Researcher: A phenylalanine on a loop, with an arginine next to it, marks this site on HutX, a heme utilization carrier protein from Gammaproteobacteria.

The target sequence is: MASHFGKPEGEILCALPDEFVRVLPGERAEEVLAEISSWGIFTTIIEKEGSIFEIKDRFPTGMVGRGYYNLNMKDEEGTLHGHLKLDNISKIAFVSLPFRGKESYNIAFIANNGQTIFKVYLGRDAERQLFPEQVQKFKAFI

The starting minibinder, 80 residues long, is: SDEDDEDEDEDDEGEDSFRAQYRANKRLLRYILRIIEAKANAKSKGEFAVAAKKVLARVREREPDHLGVLERVFEAAYNQ

Co-folded model of the target and the binder:
């Protein structure tokens, strides 16, 4: 592999200077997942093999069972349903990377192999502005 | 990747705006990776600085909005 120097995305995110990232241990995943379910609208991004899934909605509530965080077990309409394997969440990165002078914030859930499992980007209103309360919660949590 | 590097402005409302931001963030991560790789491959701080500054010069020319972050990444890596 002499010509390949790639690193998993999660390793790159964790290497950012502290003003651009705060990294939490994966053991705090349940706490983070439960907390963000009350923050309002996110854009959740799942990227798999070049395909990108975007979910614009509240992050669902969940319940722990059998080693998973089980999203939307109450069958709430319009929210993501699924099962997050808790022992494969190694780190959680709270990322602040501006884009062309505009604030942008996301929370990345990083697998044991250093790849990103999924990200939640703080949402925007109809005028493309971040919700101030969400930004305040993001910054206060870390 | 170069095939997705094109920084063409689409209508930046709604999904298109998010998609442009997402692609730009991916390009930023690729530039960061190039700096990290330059550090790993260099035999000296001088060799690292030469390689990393080529990355920064390209960023200054093509995507100056990322330059501030990348200069901070370079400084952190150089001082390790």
């Amino acid at each position: 592999m002499a010509s390949h120097f790639g690193k998993p995305e999660g390793e790159i995110l964790c290497a950012l200077p502290d003003e651009f990232v705060r990294v939490l241990p994966g053991e705090r995943a349940e706490e983070v997942l439960a907390e963000i379910s009350s923050w309002g609208i996110f854009t959740t991004i799942i990227e798999k093999e070049g395909s990108i899934f975007e979910i614009k909605d509240r992050f669902p509530t969940g319940m722990v069972g059998r080693g998973y965080y089980n999203l939307n077990m109450k069958d709430e309409e319009g929210t993501l349903h699924g099962h997050l394997k808790l022992d494969n969440i190694s780190k959680i990165a709270f990322v602040s990377l501006p884009f062309r002078g505009k604030e942008s914030y996301n929370i990345a859930f990083i697998a044991n192999n250093g790849q990103t499992i999924f990200k939640v980007y703080l949402g925007r209103d109809a005028e493309r502005q971040l919700f101030p309360e969400q930004v305040q919660k993001f910054k206060a949590f870390i | 990747s170069d095939e997705d590097d094109e920084d063409e402005d689409e209508d930046d409302e709604g999904e298109d705006s998010f998609r442009a931001q997402y692609r730009a963030n991916k390009r930023l991560l690729r530039y960061i990776l190039r700096i990290i790789e330059a550090k790993a491959n260099a035999k000296s701080k001088g060799e690292f600085a030469v390689a990393a500054k080529k990355v920064l010069a390209r960023v200054r020319e093509r995507e100056p909005d990322h330059l501030g972050v990348l200069e901070r990444v370079f400084e952190a890596a150089y001082n390790q």

How do they meet?

Modeller: Every structure and outcome here is computed, and none is measured. Binder helix 2 runs across the target's strand residues Ile45, Glu47 and Tyr121, past the loop bearing Phe99, to a target helix carrying Ile12 and Ala15. Binder helix 4 meets target Pro17, Glu19, Phe20 and Arg100. Each design is made from, and compared with, the best so far, which is the baseline.

Researcher: What happens with binder Tyr22 to His in helix 2 and Arg72 to Ile in helix 4?

Modeller: The design ranks level with the baseline. His22 keeps the hydrogen bond to target Glu47 but leaves Ile52 and Tyr121. Ile72 gives up the salt bridge to target Glu19 and reaches Pro17. The binder repositions, and new contacts, including a hydrogen bond from its Asn25 to target Tyr121, may offset the losses.

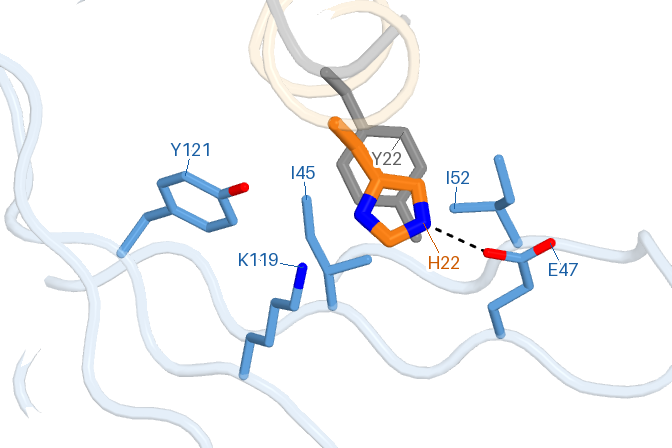
Binder Tyr22 to His, with the old side chain gray, the new one orange, and target Ile45, Glu47, Ile52, Lys119 and Tyr121 blue. The close-ups each come from a single predicted structure, whose polar contacts are dashed; the discussion ignores those that don't recur across predictions.

Researcher: And Glu13 to Tyr with Gly14 to Glu, in the binder's loop?

Modeller: Predicted binding is about the same. The backbone hydrogen bond from position 13 to target Arg128 disappears, and neither new residue settles against the target, so that bond looks dispensable.

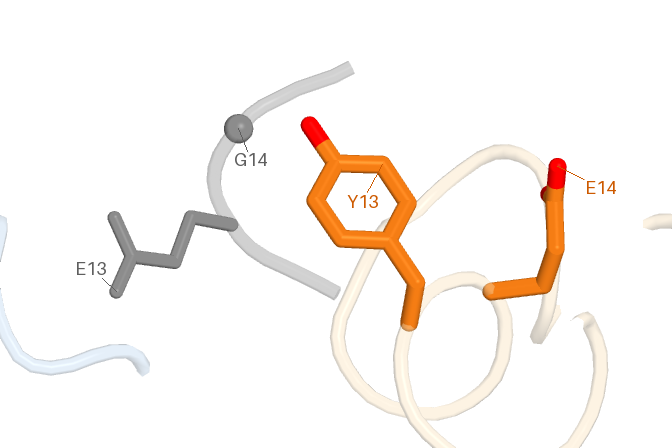
Binder Glu13 to Tyr and Gly14 to Glu, with the old binder overlaid on the new pose.

Researcher: What about Val69 to Tyr and Arg72 to Tyr, both in binder helix 4?

Modeller: This is predicted to impair binding severely. Val69 sits against target Phe20 and Leu97 in the baseline, while Arg72 pairs with target Glu19. Two large rings may not fit there, but the new complex is too uncertain for its contacts to be read.

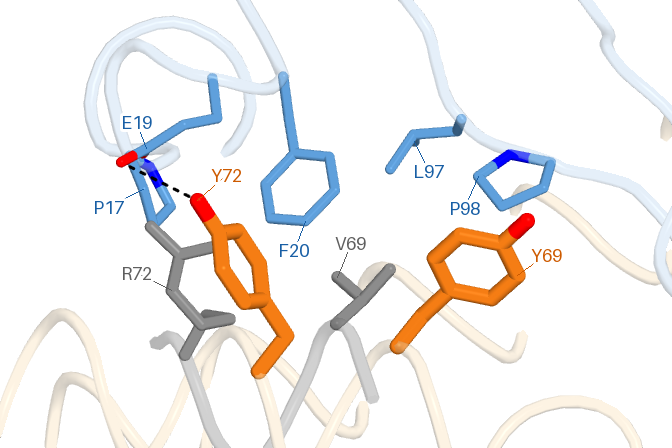
Binder Val69 to Tyr and Arg72 to Tyr, with target Pro17, Glu19, Phe20, Leu97 and Pro98.

Researcher: Suppose Arg72 to Tyr comes with the loop change Glu13 to Ser?

Modeller: That design ranks lower. Tyr72 lies against target Pro17, Glu19 and Phe20 without a salt bridge, and Ser13 loses the bond to target Arg128. Earlier designs tolerate each loss, so tyrosine's bulk is a plausible cause, though it is not isolated.

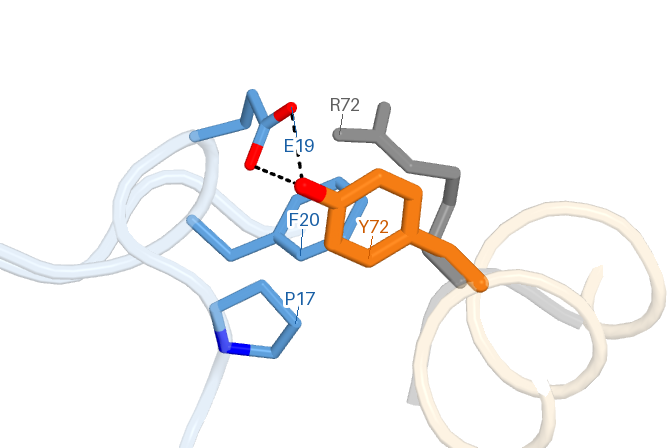
Binder Arg72 to Tyr beside target Pro17, Glu19 and Phe20.

Researcher: How does Glu37 to Tyr fare, in binder helix 2?

Modeller: Its rank is essentially unchanged. The glutamate's hydrogen bond to the backbone of target Gly6 goes, while the ring keeps contact with Phe5 and adds Lys7, perhaps an even trade.

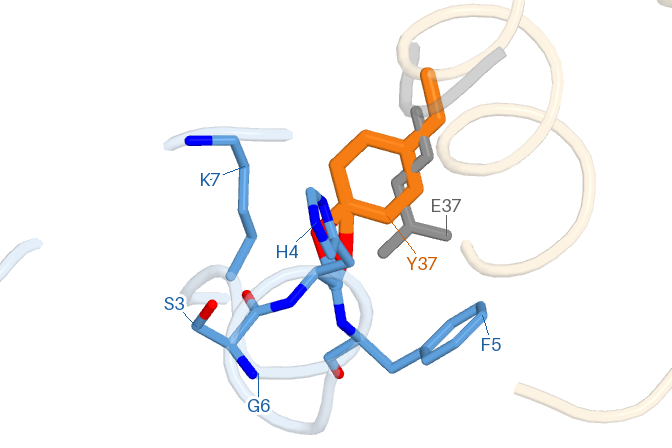
Binder Glu37 to Tyr near target Phe5, Gly6 and Lys7.

Researcher: And Asp12 to Gly in the binder's loop, with Asp65 to Gly in helix 4?

Modeller: Binding is expected to stay much the same. Position 12 loses its backbone bond to target Arg128, position 65 loses its salt bridge to target Arg100, and the binder sits differently. Neither polar link appears essential.

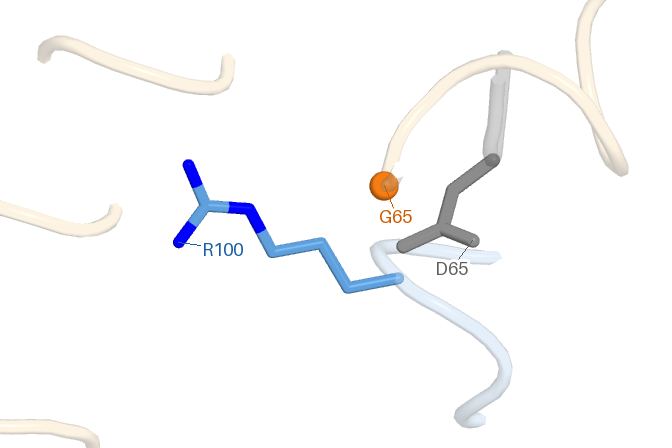
Binder Asp65 to Gly beside target Arg100.

Researcher: What does Ala20 to Ile do in binder helix 2?

Modeller: It makes no clear difference to the ranking. Alanine only grazes target Phe99, and isoleucine finds no lasting partner, so its extra hydrophobic surface seems to go unused.

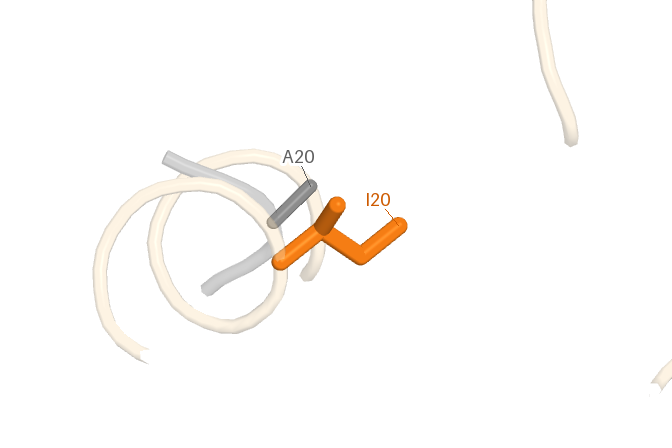
Binder Ala20 to Ile, with no target residue near enough to draw.

Researcher: What about binder Asp12 to Ala with Glu37 to Pro?

Modeller: The pair is predicted to diminish binding. Ala12 lets go of target Arg128, and Pro37 of target Phe5 and Gly6. Since glycine at 12 and tyrosine at 37 are tolerated, suspicion falls on proline, which lacks the backbone hydrogen that a helix uses for bonding.

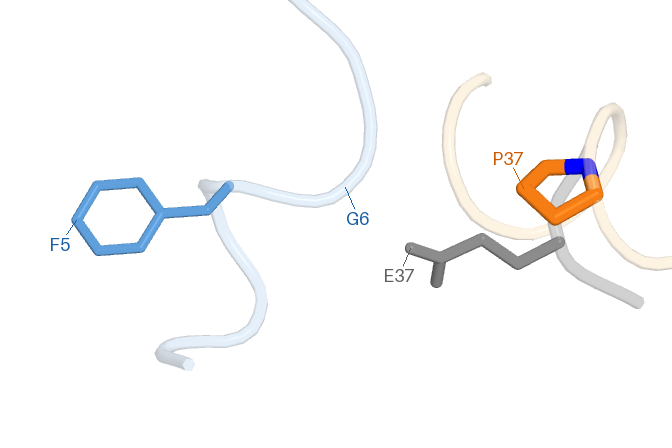
Binder Glu37 to Pro with target Phe5 and Gly6.

Researcher: And Ile36 to Phe, in binder helix 2?

Modeller: This is predicted to improve binding greatly. Isoleucine touches Lys7 in a target loop, whereas phenylalanine rests on Ile12 and Ala15 of the target helix. The longer, flat side chain probably suits that nonpolar surface better. This design becomes the baseline.

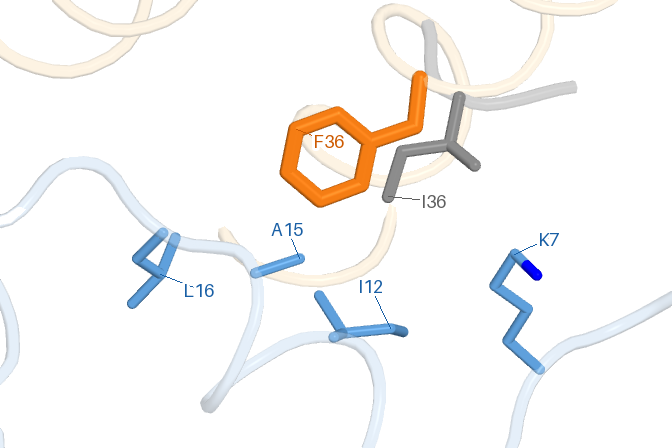
Binder Ile36 to Phe among target Lys7, Ile12, Ala15 and Leu16.

Researcher: How does binder Tyr22 to His do by itself?

Modeller: It is expected to give a weaker binder. His22 holds target Glu47 and Ile52 but loses Ile45 and Tyr121, and binder Lys26 loses its salt bridge to target Glu9. In this setting, the smaller ring may cover the strands less well.

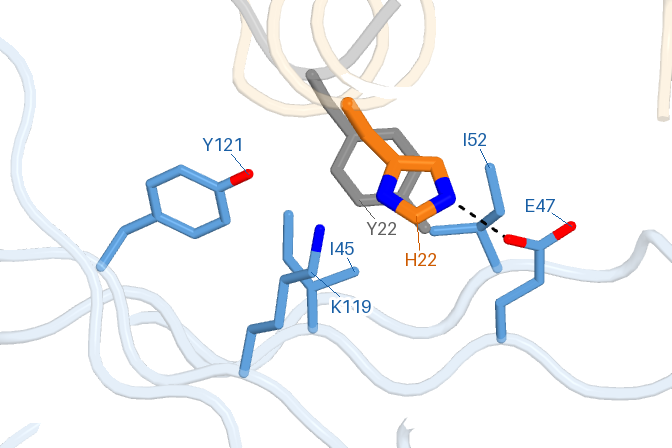
Binder Tyr22 to His facing target Ile45, Glu47, Ile52, Lys119 and Tyr121.

Researcher: What about binder Phe18 to Val in helix 2, with Asp65 to Tyr?

Modeller: The design ranks alongside the baseline. Val18 loses target Glu54 but still meets Thr43, Ile45 and Tyr121, and Tyr65 touches target Arg100 as the aspartate does. A smaller hydrophobic residue seems sufficient at 18.

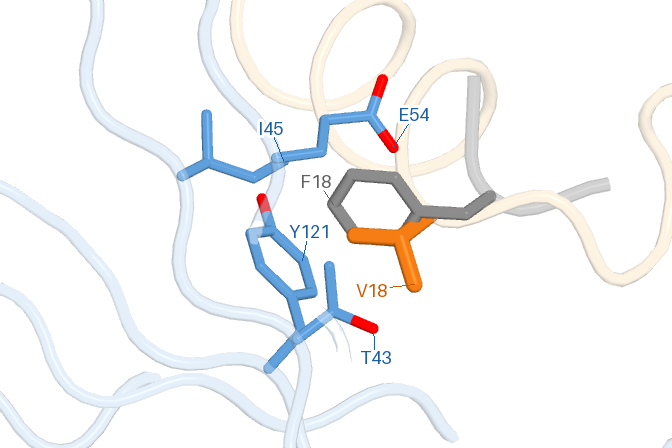
Binder Phe18 to Val with target Thr43, Ile45, Glu54 and Tyr121.

Researcher: And Tyr22 to Ala with Leu29 to Val, both in binder helix 2?

Modeller: Together they are predicted to impair binding. Alanine cannot hydrogen-bond to target Glu47 or cover the strands as the ring does, and Val29 exchanges target Glu9 and Leu13 for Ile12. Either shortening could be responsible.

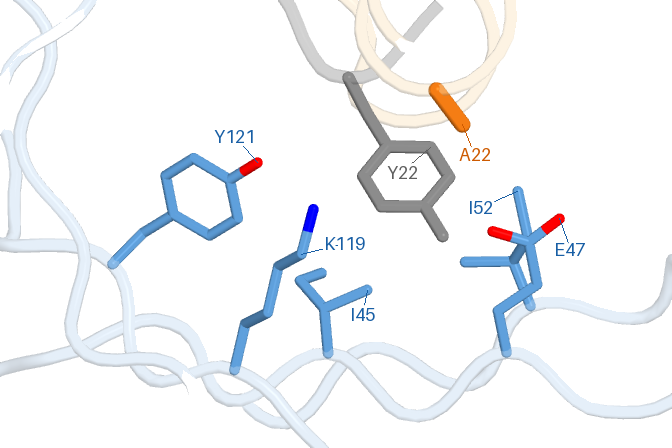
Binder Tyr22 to Ala opposite target Ile45, Glu47, Ile52, Lys119 and Tyr121.

Researcher: What follows from Glu15 to Gly in the binder's loop and Ile32 to Ala in helix 2?

Modeller: The design ranks higher, and both changes join the baseline. Position 15 has no stable partner before or after, and Ala32 largely withdraws from target Ile12 and Leu16. However, binder Leu29 gains target Ile12, and binder Asn25 bonds to target Tyr121. Less bulk may let the helix settle, or a more flexible, less acidic loop may help.

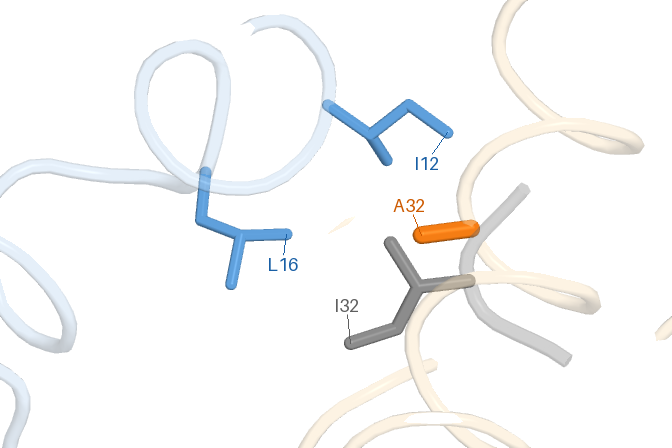
Binder Ile32 to Ala beside target Ile12 and Leu16.

Researcher: How about Ala24 to Leu and Phe36 to Leu, along binder helix 2?

Modeller: That is expected to be a much weaker binder. Leu24 keeps target Phe99 and adds Arg100, but Leu36 scarcely reaches target Ala15, and binder Tyr22 and Lys26 lose their polar links to target Glu47. Removing the ring is a likely cause, given its earlier effect, though crowding at 24 may contribute.

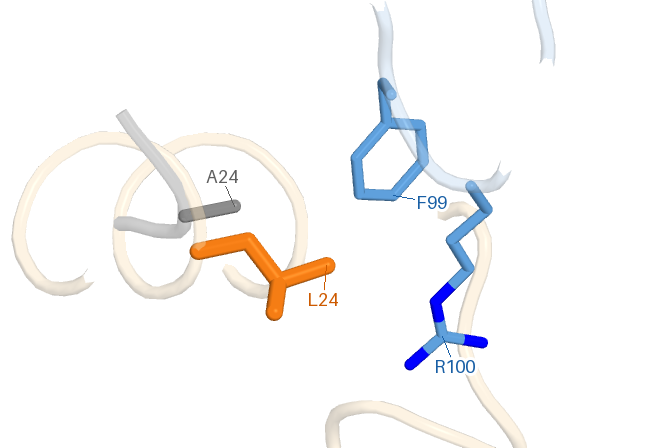
Binder Ala24 to Leu next to target Phe99 and Arg100.

Researcher: And Ala20 to Asp with Arg30 to Lys, in the same helix?

Modeller: Predicted binding holds steady. Asp20 touches target Phe99, as alanine does in this baseline, while Lys30 drops the arginine's contact with target Phe5. Both positions seem peripheral.

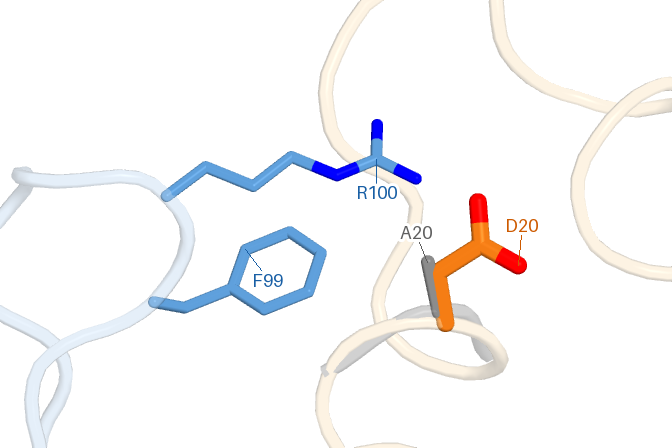
Binder Ala20 to Asp near target Phe99 and Arg100.

Researcher: What if binder Phe18 to Val and Tyr22 to His come together?

Modeller: They are predicted to boost binding, and both are carried forward. Val18 keeps target Thr43 and Tyr121, trading Gly123 and Arg124 for Ile45. His22 leaves target Ile52, meets Tyr121, and hydrogen-bonds to Lys119 as well as Glu47. The binder's loop also engages, Gly15 with target Arg100 and Asp16 with target Lys102. Neither change raises the rank in earlier designs, so the benefit may depend on their pairing or on the newer baseline.

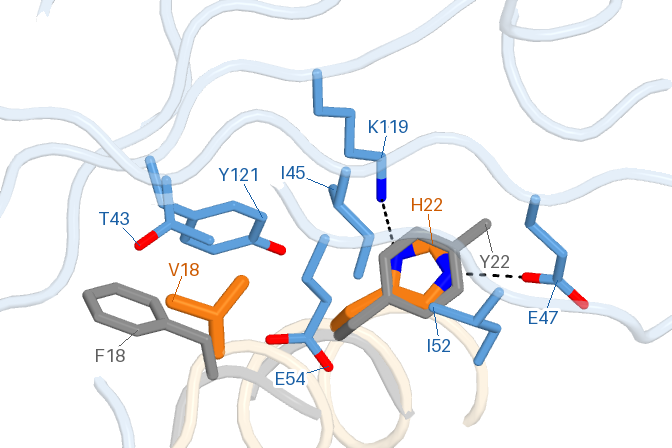
Binder Phe18 to Val and Tyr22 to His, with target Thr43, Ile45, Glu47, Lys119 and Tyr121.

Researcher: What does binder Ala20 to Phe do?

Modeller: It leaves the rank about where it is. The ring contacts target Phe99, just as alanine does, and finds no additional partner, so alanine stays.

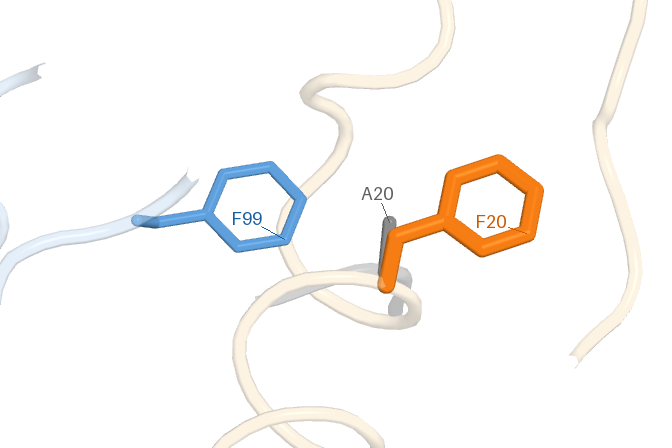
Binder Ala20 to Phe beside target Phe99.

Researcher: Which design is best overall?

Modeller: The one carrying Glu15 to Gly, Phe18 to Val, Tyr22 to His, Ile32 to Ala and Ile36 to Phe. It ranks far higher than the start, and its interface is predicted with confidence.

Its sequence is: SDEDDEDEDEDDEGGDSVRAQHRANKRLLRYALRIFEAKANAKSKGEFAVAAKKVLARVREREPDHLGVLERVFEAAYNQ

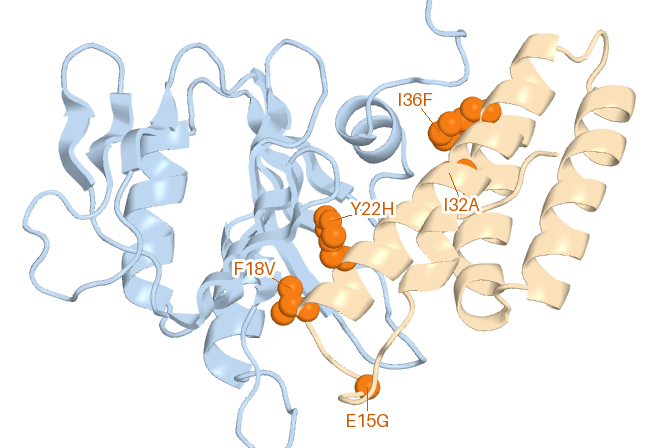
The whole final complex, with the target pale blue, the binder pale orange and side chains that differ from the start as orange spheres.

Researcher: So what does this target want from a binder?

Modeller: The predictions most clearly favor phenylalanine at binder position 36, against target Ile12 and Ala15, with leucines at 29 and 33 continuing the nonpolar face. Over the target's strands, they favor a hydrophobic residue at binder 18 and a ring at 22 that hydrogen-bonds to target Glu47. Histidine comes out ahead there only alongside binder Val18, Gly15 and Ala32. On helix 4, they favor keeping compact Val69 against target Phe20 and Leu97, with Arg72 near target Glu19. Binder positions 12, 13, 20 and 65 appear permissive. The predictions argue against tyrosines at 69 and 72, proline at 37, shortening 22 and 29 together, and pairing leucines at 24 and 36.